The binder covers a mostly helical face of a hemerythrin-like domain-containing protein from Salinimicrobium, where exposed hydrophobic side chains lie among arginines, lysines and histidines. Loops from both ends of the target border this surface.

Target sequence: MTKPIVRHEALKPLSRDHHHGLLLCWKIREGIKKQVSPARIKNYTDYFFTSQLRPHFRFEEREIFPLLGSYHSMKERAVNEHRRLEFLFKEEASVEIFTAIETELNRHIRFEERELFQELQKTASKEALQNITNKEEEVRTPDPEDWDDKFWLKEES

Starting design, an 88-residue minibinder: SKEALRELAKEAKFILIDYVFDLYDDDGEGIERTDLFEMSDYLGNASSKFLKEVAKKIEELEKSDDRKEQKKIIKEIVKIYKKEKKKQ

This is the structural model for those sequences.
């Protein structure tokens, strides 16, 4: 018998952000497969990065990763992967850059969900987890579905 | 109400993507990851007719603690989605 991944309630909003990231990866793959112009893909990846991903990375670096303690290897890896992804999202539009984003963002999200968050849930105090919840209530992000040029969908007509 | 159906669709989207995440190391027996991503994206703009048709199954999915049960319900929802897709 298998069970769904157990997530503390305080981490669920971050997992929602990660699920939107996985959807971005799928949208990028659809754009490449359909040979959508790199500029159209770039417009959406810029929007997603600025409105969703960068604030998410900053929140994790400020409020989440410190709870793992100083010099934790998972924290070092996560921050390095954040800097790498930020570099990729700033690059000029190309299939090569989009492929790297798709691959590396997917891998990064899986590392955080399967390894980093599991470690955090084992070691964080009730007080630390409540503090995360309080901080999350102060953050507001736009709806990633609020976008006109849905290039990943079938064209109408 | 339309608002209730849209909130149900948001929860379904979360569960479906979370389920795909858990299948990362599985072969996805009868369920393809692309189908789940495509359906999850569709739910954001799905017709009220489709949402009404799957609403009870989504509620059952939301309450499920068992991976086998979740897989069964998701397969049923995917079948309904694929029938709807073929009509277009």
């Amino acid at each position: 018998m298998t069970k769904p991944i157990v997530r503390h309630e305080a981490l669920k909003p971050l997992s929602r952000d990660h699920h939107h990231g996985l959807l971005l990866c799928w949208k990028i793959r659809e754009g490449i497969k359909k040979q959508v112009s790199p500029a159209r893909i770039k417009n959406y990846t810029d929007y997603f990065f600025t409105s969703q991903l960068r604030p998410h990375f900053r929140f994790e670096e400020r409020e989440i990763f410190p709870l793992l303690g100083s010099y934790h290897s998972m924290k070092e890896r996560a921050v390095n992967e954040h800097r790498r992804l930020e570099f990729l999202f700033k690059e000029e539009a190309s299939v090569e850059i989009f492929t790297a984003i798709e691959t590396e963002l997917n891998r990064h999200i899986r590392f955080e969900e399967r390894e980093l968050f599991q470690e955090l849930q084992k070691t964080a105090s009730k007080e630390a987890l409540q503090n995360i919840t309080n901080k999350e209530e102060e953050v507001r992000t736009p709806d990633p579905e609020d976008w006109d040029d849905k290039f990943w969908l079938k064209e109408e007509s | 109400s339309k608002e209730a159906l849209r909130e149900l669709a948001k929860e379904a989207k979360f569960i479906l993507i979370d389920y795909v995440f858990d299948l990362y190391d599985d072969d996805g027996e009868g369920i393809e990851r692309t189908d789940l991503f495509e359906m999850s994206d569709y739910l954001g703009n799905a017709s009220s007719k489709f949402l009404k048709e799957v609403a009870k199954k989504i509620e059952e999915l939301e309450k499920s603690d068992d991976r086998k049960e979740q897989k069964k319900i998701i397969k049923e929802i995917v079948k309904i989605y694929k029938k709807e897709k073929k009509k277009q």

All structures and binding effects described here are inferred by computation, and none is measured.

Candidate 1 is p.Ile17Val + p.Phe21Asp, in binder helix 1. Ile17 rests against target His19, Leu22 and Leu23, while Phe21 sits among target Ile5, Leu22, Arg110, Glu113 and Arg114. What this variant does to predicted binding, relative to the starting design, is reduce it sharply. No reliable pose emerges, plausibly because both mutations remove hydrophobic surface and one puts a charge in its place.

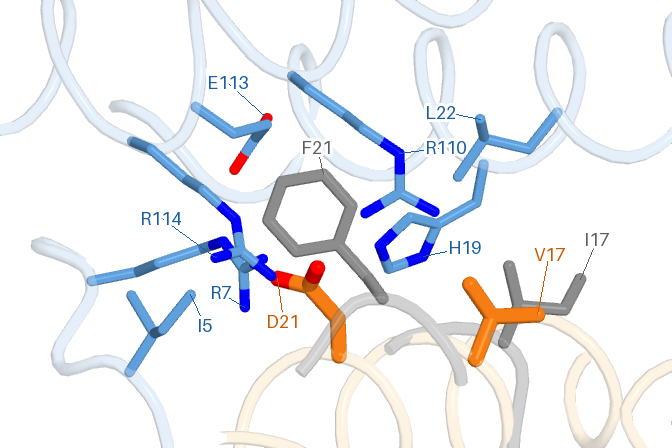
Mutations p.Ile17Val + p.Phe21Asp laid onto the earlier pose, with old side chains gray, new ones orange, and target residues including His19, Leu22 and Arg110 blue. In every panel, a dashed line is a polar contact in that particular model; some don't hold up in repeat predictions, and the text doesn't count them.

Candidate 2 is p.Phe14Tyr + p.Thr34Glu. Phe14, in helix 1, contacts target Arg16 and His19; Thr34, in helix 2, grazes target Trp26. For the modelled complex, this is an affinity-enhancing change, and it becomes the current lead. Tyr14 keeps only the target Arg16 contact, while Glu34 hydrogen-bonds to target Trp26 and forms a salt bridge with target Arg29. Binder Ser40 gains a hydrogen bond to target His19, and binder Ile17 loses target Leu23. A longer, acidic side chain reaching a basic partner may explain the gain, though neither mutation is tested alone.

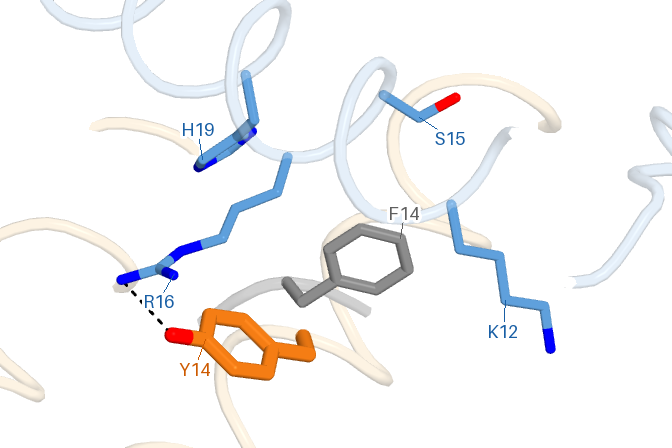
Mutation p.Phe14Tyr beside target Lys12, Ser15, Arg16 and His19.

Candidate 3 is p.Arg67Gln + p.Lys71Leu, in helix 4. Arg67 lies against target Met1, which Lys71 only brushes. With the current lead as the baseline, the pair greatly lowers predicted affinity. The binder cannot be placed with confidence, a result these peripheral contacts do not explain.

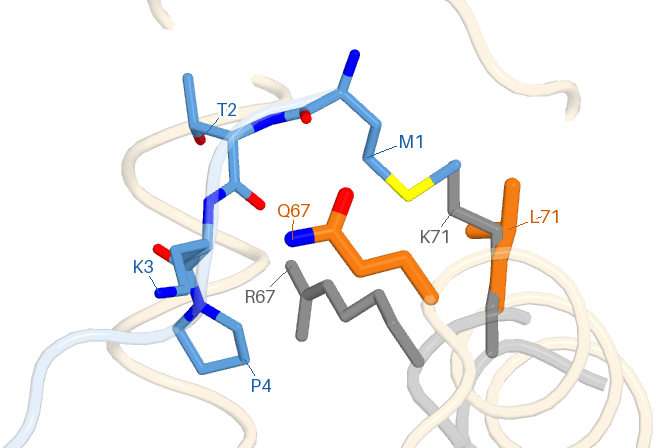
Mutations p.Arg67Gln + p.Lys71Leu near target Met1, Thr2, Lys3 and Pro4.

Candidate 4 is p.Phe21Asn + p.Asp26Gly. Phe21 nestles among target Ile5, His18, Leu22, Ile109 and Glu113. Loop residue Asp26 touches target Met1 and hydrogen-bonds to the backbone of target Thr2. Note on this pair: computed binding goes far down. The pose is unresolved. Small, polar asparagine probably cannot fill the ring's hydrophobic site, and glycine may loosen the loop.

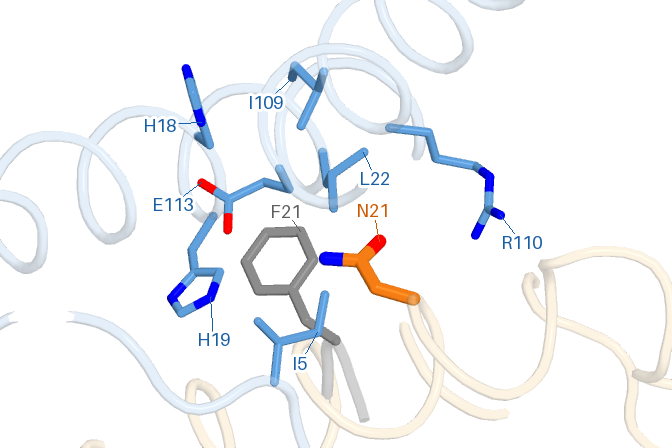
Mutation p.Phe21Asn among target Ile5, His18, Leu22, Ile109 and Glu113.

Candidate 5 is p.Tyr24Gln + p.Gln88Ser. Loop residue Tyr24 hydrogen-bonds to target Asn106 and leans on target Arg110; terminal Gln88 has no lasting target contact. The model says the pair severely weakens the interface. It finds no dependable pose, and losing the aromatic ring against arginine seems the likelier cause.

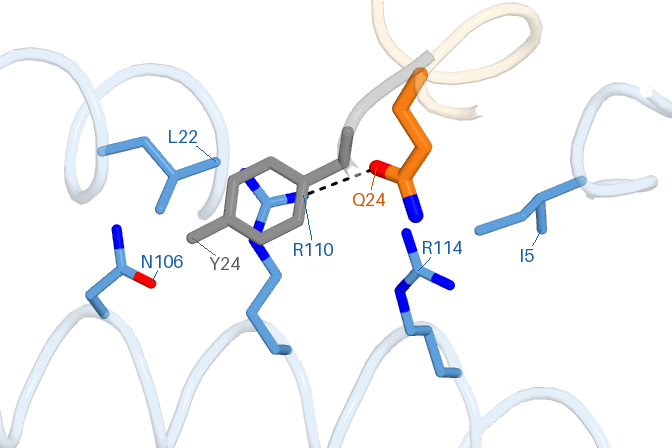
Mutation p.Tyr24Gln with target Asn106, Arg110 and Arg114.

Candidate 6 is p.Asp25Tyr + p.Asp41Tyr. Loop residue Asp25 forms a salt bridge with target Arg110. Asp41, in helix 2, touches target Trp26 and hydrogen-bonds to target Trp152. Predicted outcome: binder likely much looser than the current lead. No convincing complex appears, perhaps because tyrosine removes the charge and adds bulk at sites suited to short acids.

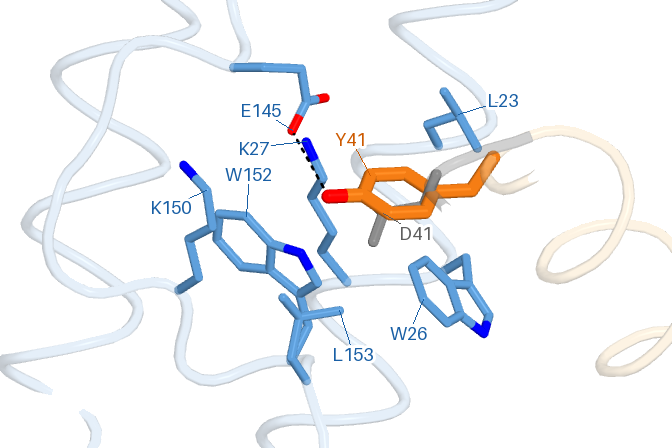
Mutation p.Asp41Tyr near target Trp26, Lys27, Glu145 and Trp152.

Candidate 7 is p.Lys13Met + p.Asp22Met, in helix 1. Lys13 pairs with target Glu145, while Asp22 touches target Pro4 and hydrogen-bonds to the backbone of target Ile5. What the variant does to expected binding is cut it far below that of the current lead. Placement becomes uncertain. Methionine can replace neither the salt bridge nor a carboxylate's strong hydrogen bonding, which may account for the drop.

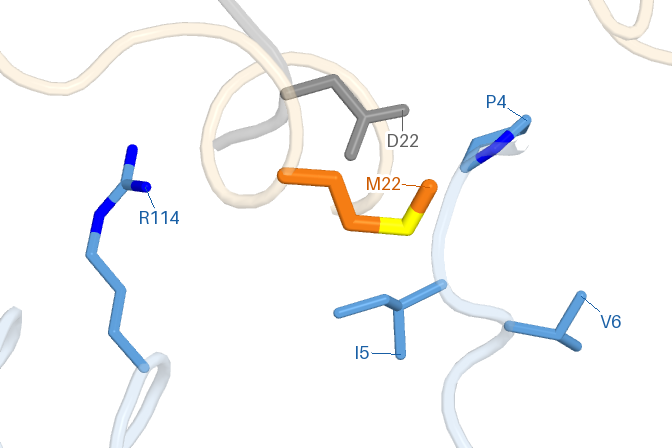
Mutation p.Asp22Met beside target Pro4, Ile5, Val6 and Arg114.

Candidate 8 is p.Ile17Leu + p.Val20Arg, also in helix 1. Ile17 presses on target His19, and Val20 just reaches it. In the computed complex, this is a strongly affinity-reducing change. There is no trustworthy pose to inspect. Leucine's different branching may fit poorly, or the added arginine may be repelled by this basic face.

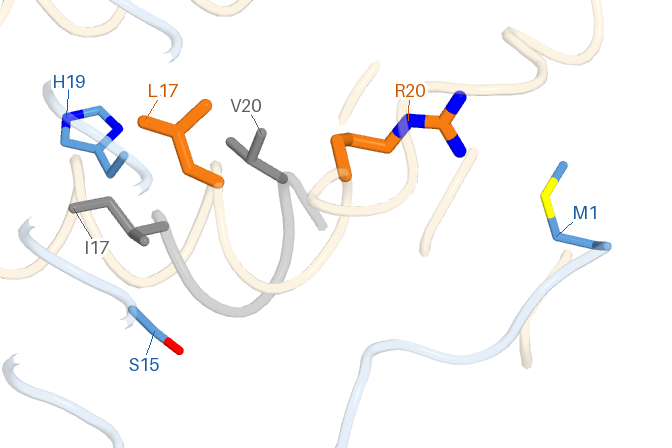
Mutations p.Ile17Leu + p.Val20Arg with target Met1, Ser15 and His19.

Candidate 9 is p.Phe37Leu + p.Gly44Leu. Phe37, in helix 2, covers target Leu22, Leu23 and Trp26; loop residue Gly44 skims target Glu145. Against the current lead, the pair lowers predicted affinity steeply. The binder finds no clear position. Leucine may cover the patch less well than a ring, and replacing glycine may strain the loop.

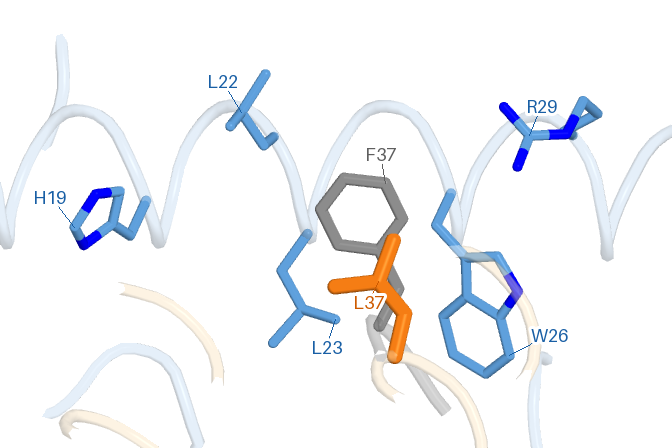
Mutation p.Phe37Leu facing target Leu22, Leu23 and Trp26.

Candidate 10 is p.Asp18Arg + p.Asp35Thr. Asp18, in helix 1, forms a salt bridge with target Arg7; Asp35, in helix 2, has no consistent target partner. Note on this pair: predicted binding goes up, and both mutations join the current lead. The pose shifts, with Arg18 only grazing target Pro4, Ile5, Arg7 and His19. Binder Tyr14, Ile17 and Tyr19 pick up target His19, Leu23 and Pro4, respectively, while binder Phe21 loses target Ile109 and binder Ser40 loses its hydrogen bond. The rearranged packing may outweigh the lost salt bridge, but the mutated residues' own contacts do not explain the gain.

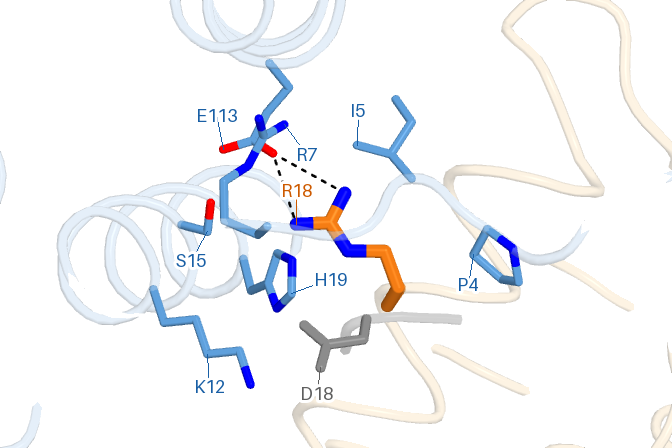
Mutation p.Asp18Arg among target Pro4, Ile5, Arg7, His19 and Glu113.

Candidate 11 is p.Asp26Arg + p.Phe37Leu. Asp26 now pairs with target Arg110, and Phe37 lies on target Leu22 and Trp26. The model says these mutations weaken the interface greatly. No credible pose results. Charge reversal beside arginine is a plausible cause, though leucine at position 37, shared with candidate 9, is also suspect.

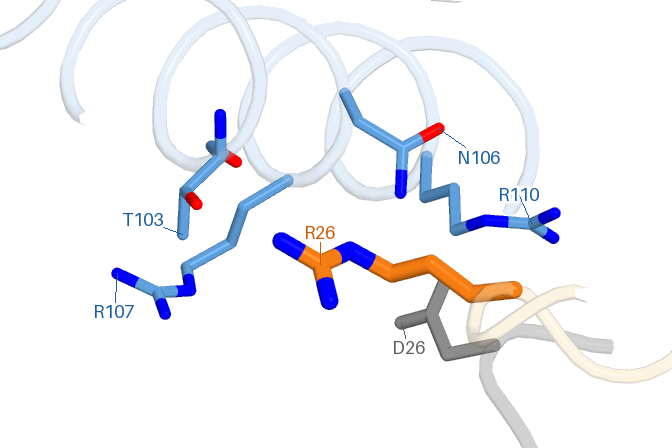
Mutation p.Asp26Arg laid onto the earlier pose, near target Asn106, Arg107 and Arg110.

Candidate 12 is p.Phe21Tyr + p.Asp41His. Phe21 contacts target Leu22, Arg110, Glu113 and Arg114, with a backbone hydrogen bond to the last. Asp41 engages target Trp26 and Trp152 and forms a salt bridge with target Lys27, although it sits near target Glu145. Computed outcome: binder likely far looser than the current lead. The geometry is left undetermined. The added hydroxyl may crowd the ring's site, and mostly neutral histidine would forfeit the salt bridge.

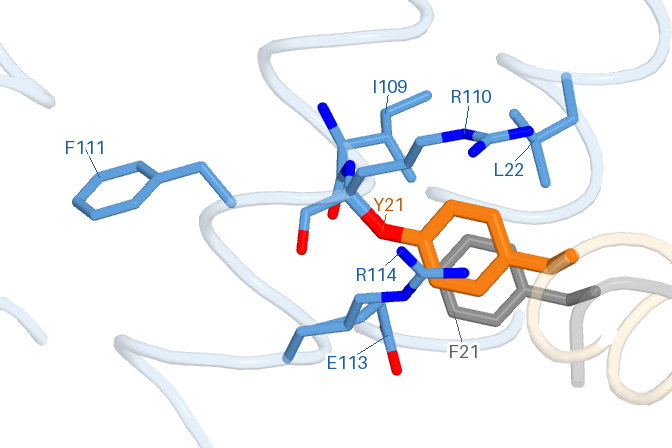
Mutation p.Phe21Tyr among target Leu22, Ile109, Arg110, Glu113 and Arg114.

Candidate 13 is p.Phe21Tyr + p.Glu34Val. Phe21 starts from the same contacts, and Glu34 pairs with target Arg29, close to target Glu30. What this does to modelled binding, relative to the current lead, is reduce it heavily. Again no pose is reliable. The repeat suggests that position 21 tolerates a hydroxyl poorly, but both candidates also remove a salt bridge.

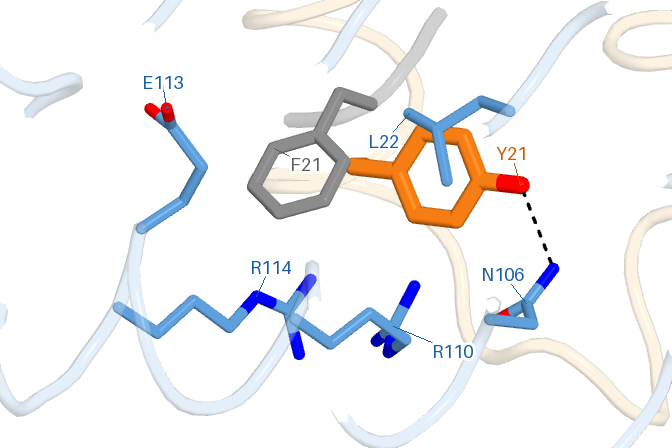
Mutation p.Phe21Tyr with target Leu22, Asn106, Arg110, Glu113 and Arg114.

Candidate 14 is p.Tyr14Leu + p.Asp65Leu. Tyr14 rests on target Arg16 and His19, and loop residue Asp65 touches target Lys3. For the complex, this is predicted to be an affinity-reducing change, and the current lead stands. Leu14 keeps target Arg16 but trades target His19 for His20. Leu65 makes no sustained contact, and binder Asp22 loses its hydrogen bond to target Ile5. Losing either the ring against histidine or the acid near lysine could contribute.

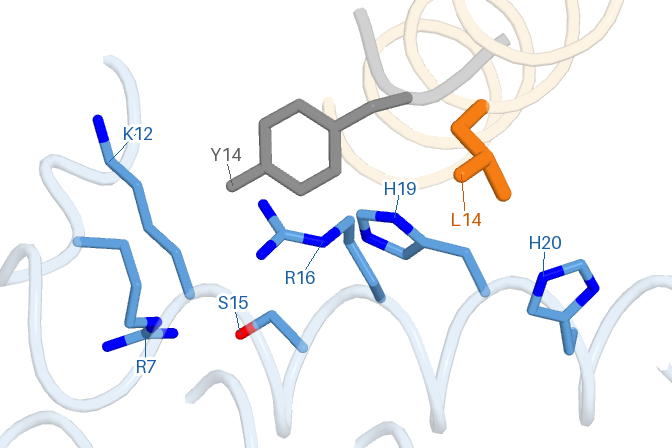
Mutation p.Tyr14Leu beside target Arg16, His19 and His20.

Candidate 15 is p.Phe37Tyr + p.Glu62Gln. Phe37 contacts target Leu22 and Trp26, while Glu62, in helix 3, has no regular target contact. With the current lead as the baseline, the pair greatly raises predicted affinity and is kept. Tyr37 lies against target Leu23 and Trp26, and Gln62 makes a backbone hydrogen bond with target Lys3. Binder Glu11 gains a salt bridge to target Lys12, binder Lys10 meets target Arg16 despite their like charges, and binder Phe21 stops packing against target Arg114. Keeping a ring on the hydrophobic patch while engaging the target's N-terminal loop may explain the gain; the two effects cannot be separated.

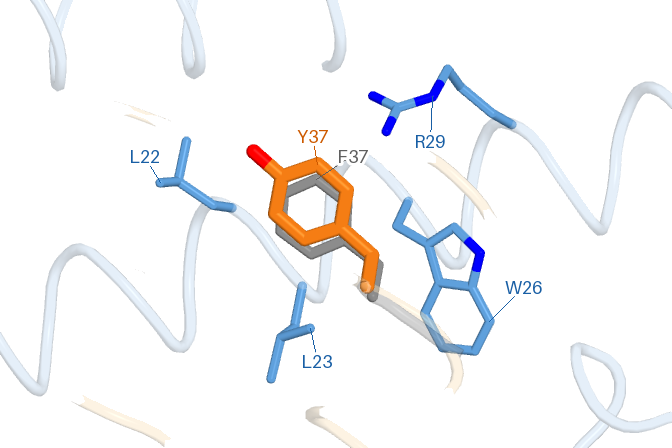
Mutation p.Phe37Tyr facing target Leu22, Leu23, Trp26 and Arg29.

Candidate 15 is the best design overall, carrying p.Phe14Tyr + p.Asp18Arg + p.Thr34Glu + p.Asp35Thr + p.Phe37Tyr + p.Glu62Gln. Its interface is confidently modelled, and it is predicted to bind far better than the starting design.

Final sequence: SKEALRELAKEAKYILIRYVFDLYDDDGEGIERETLYEMSDYLGNASSKFLKEVAKKIEELQKSDDRKEQKKIIKEIVKIYKKEKKKQ

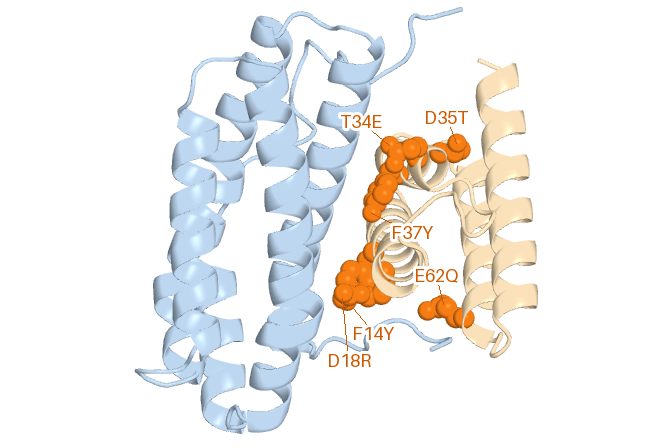
The whole final complex, with the target pale blue, the binder pale orange and side chains that differ from the start as orange spheres.

The predictions favor a hydrophobic center built from binder helices 1 and 2, although paired mutations make each individual preference an inference. Position 21 suits phenylalanine, set against target Leu22, Ile109, Arg110 and Glu113. Position 17 suits isoleucine over target His19 and Leu23. Positions 14 and 37 suit aromatic rings, tyrosines in the best design, facing target His19 and Trp26, respectively.

Around that center, they favor mostly acidic partners for a basic surface: binder Glu11 for target Lys12 and Arg16, Asp25 for target Arg110 and Arg114, Glu34 for target Arg29, and Asp41 for target Lys27 and Trp152. Binder Asp22, Gln62 and Asp65 hold the target's N-terminal loop. Positive charge fits where an acid is within reach, as in the final pairing of binder Lys13 with target Glu145 and binder Arg18 with target Glu113.

The predictions argue against small polar residues or tyrosine at binder position 21, valine or leucine at 17, and leucine at 14 or 37. They also disfavor giving up binder Tyr24 or replacing the rim's paired charges with hydrophobic or bulky side chains.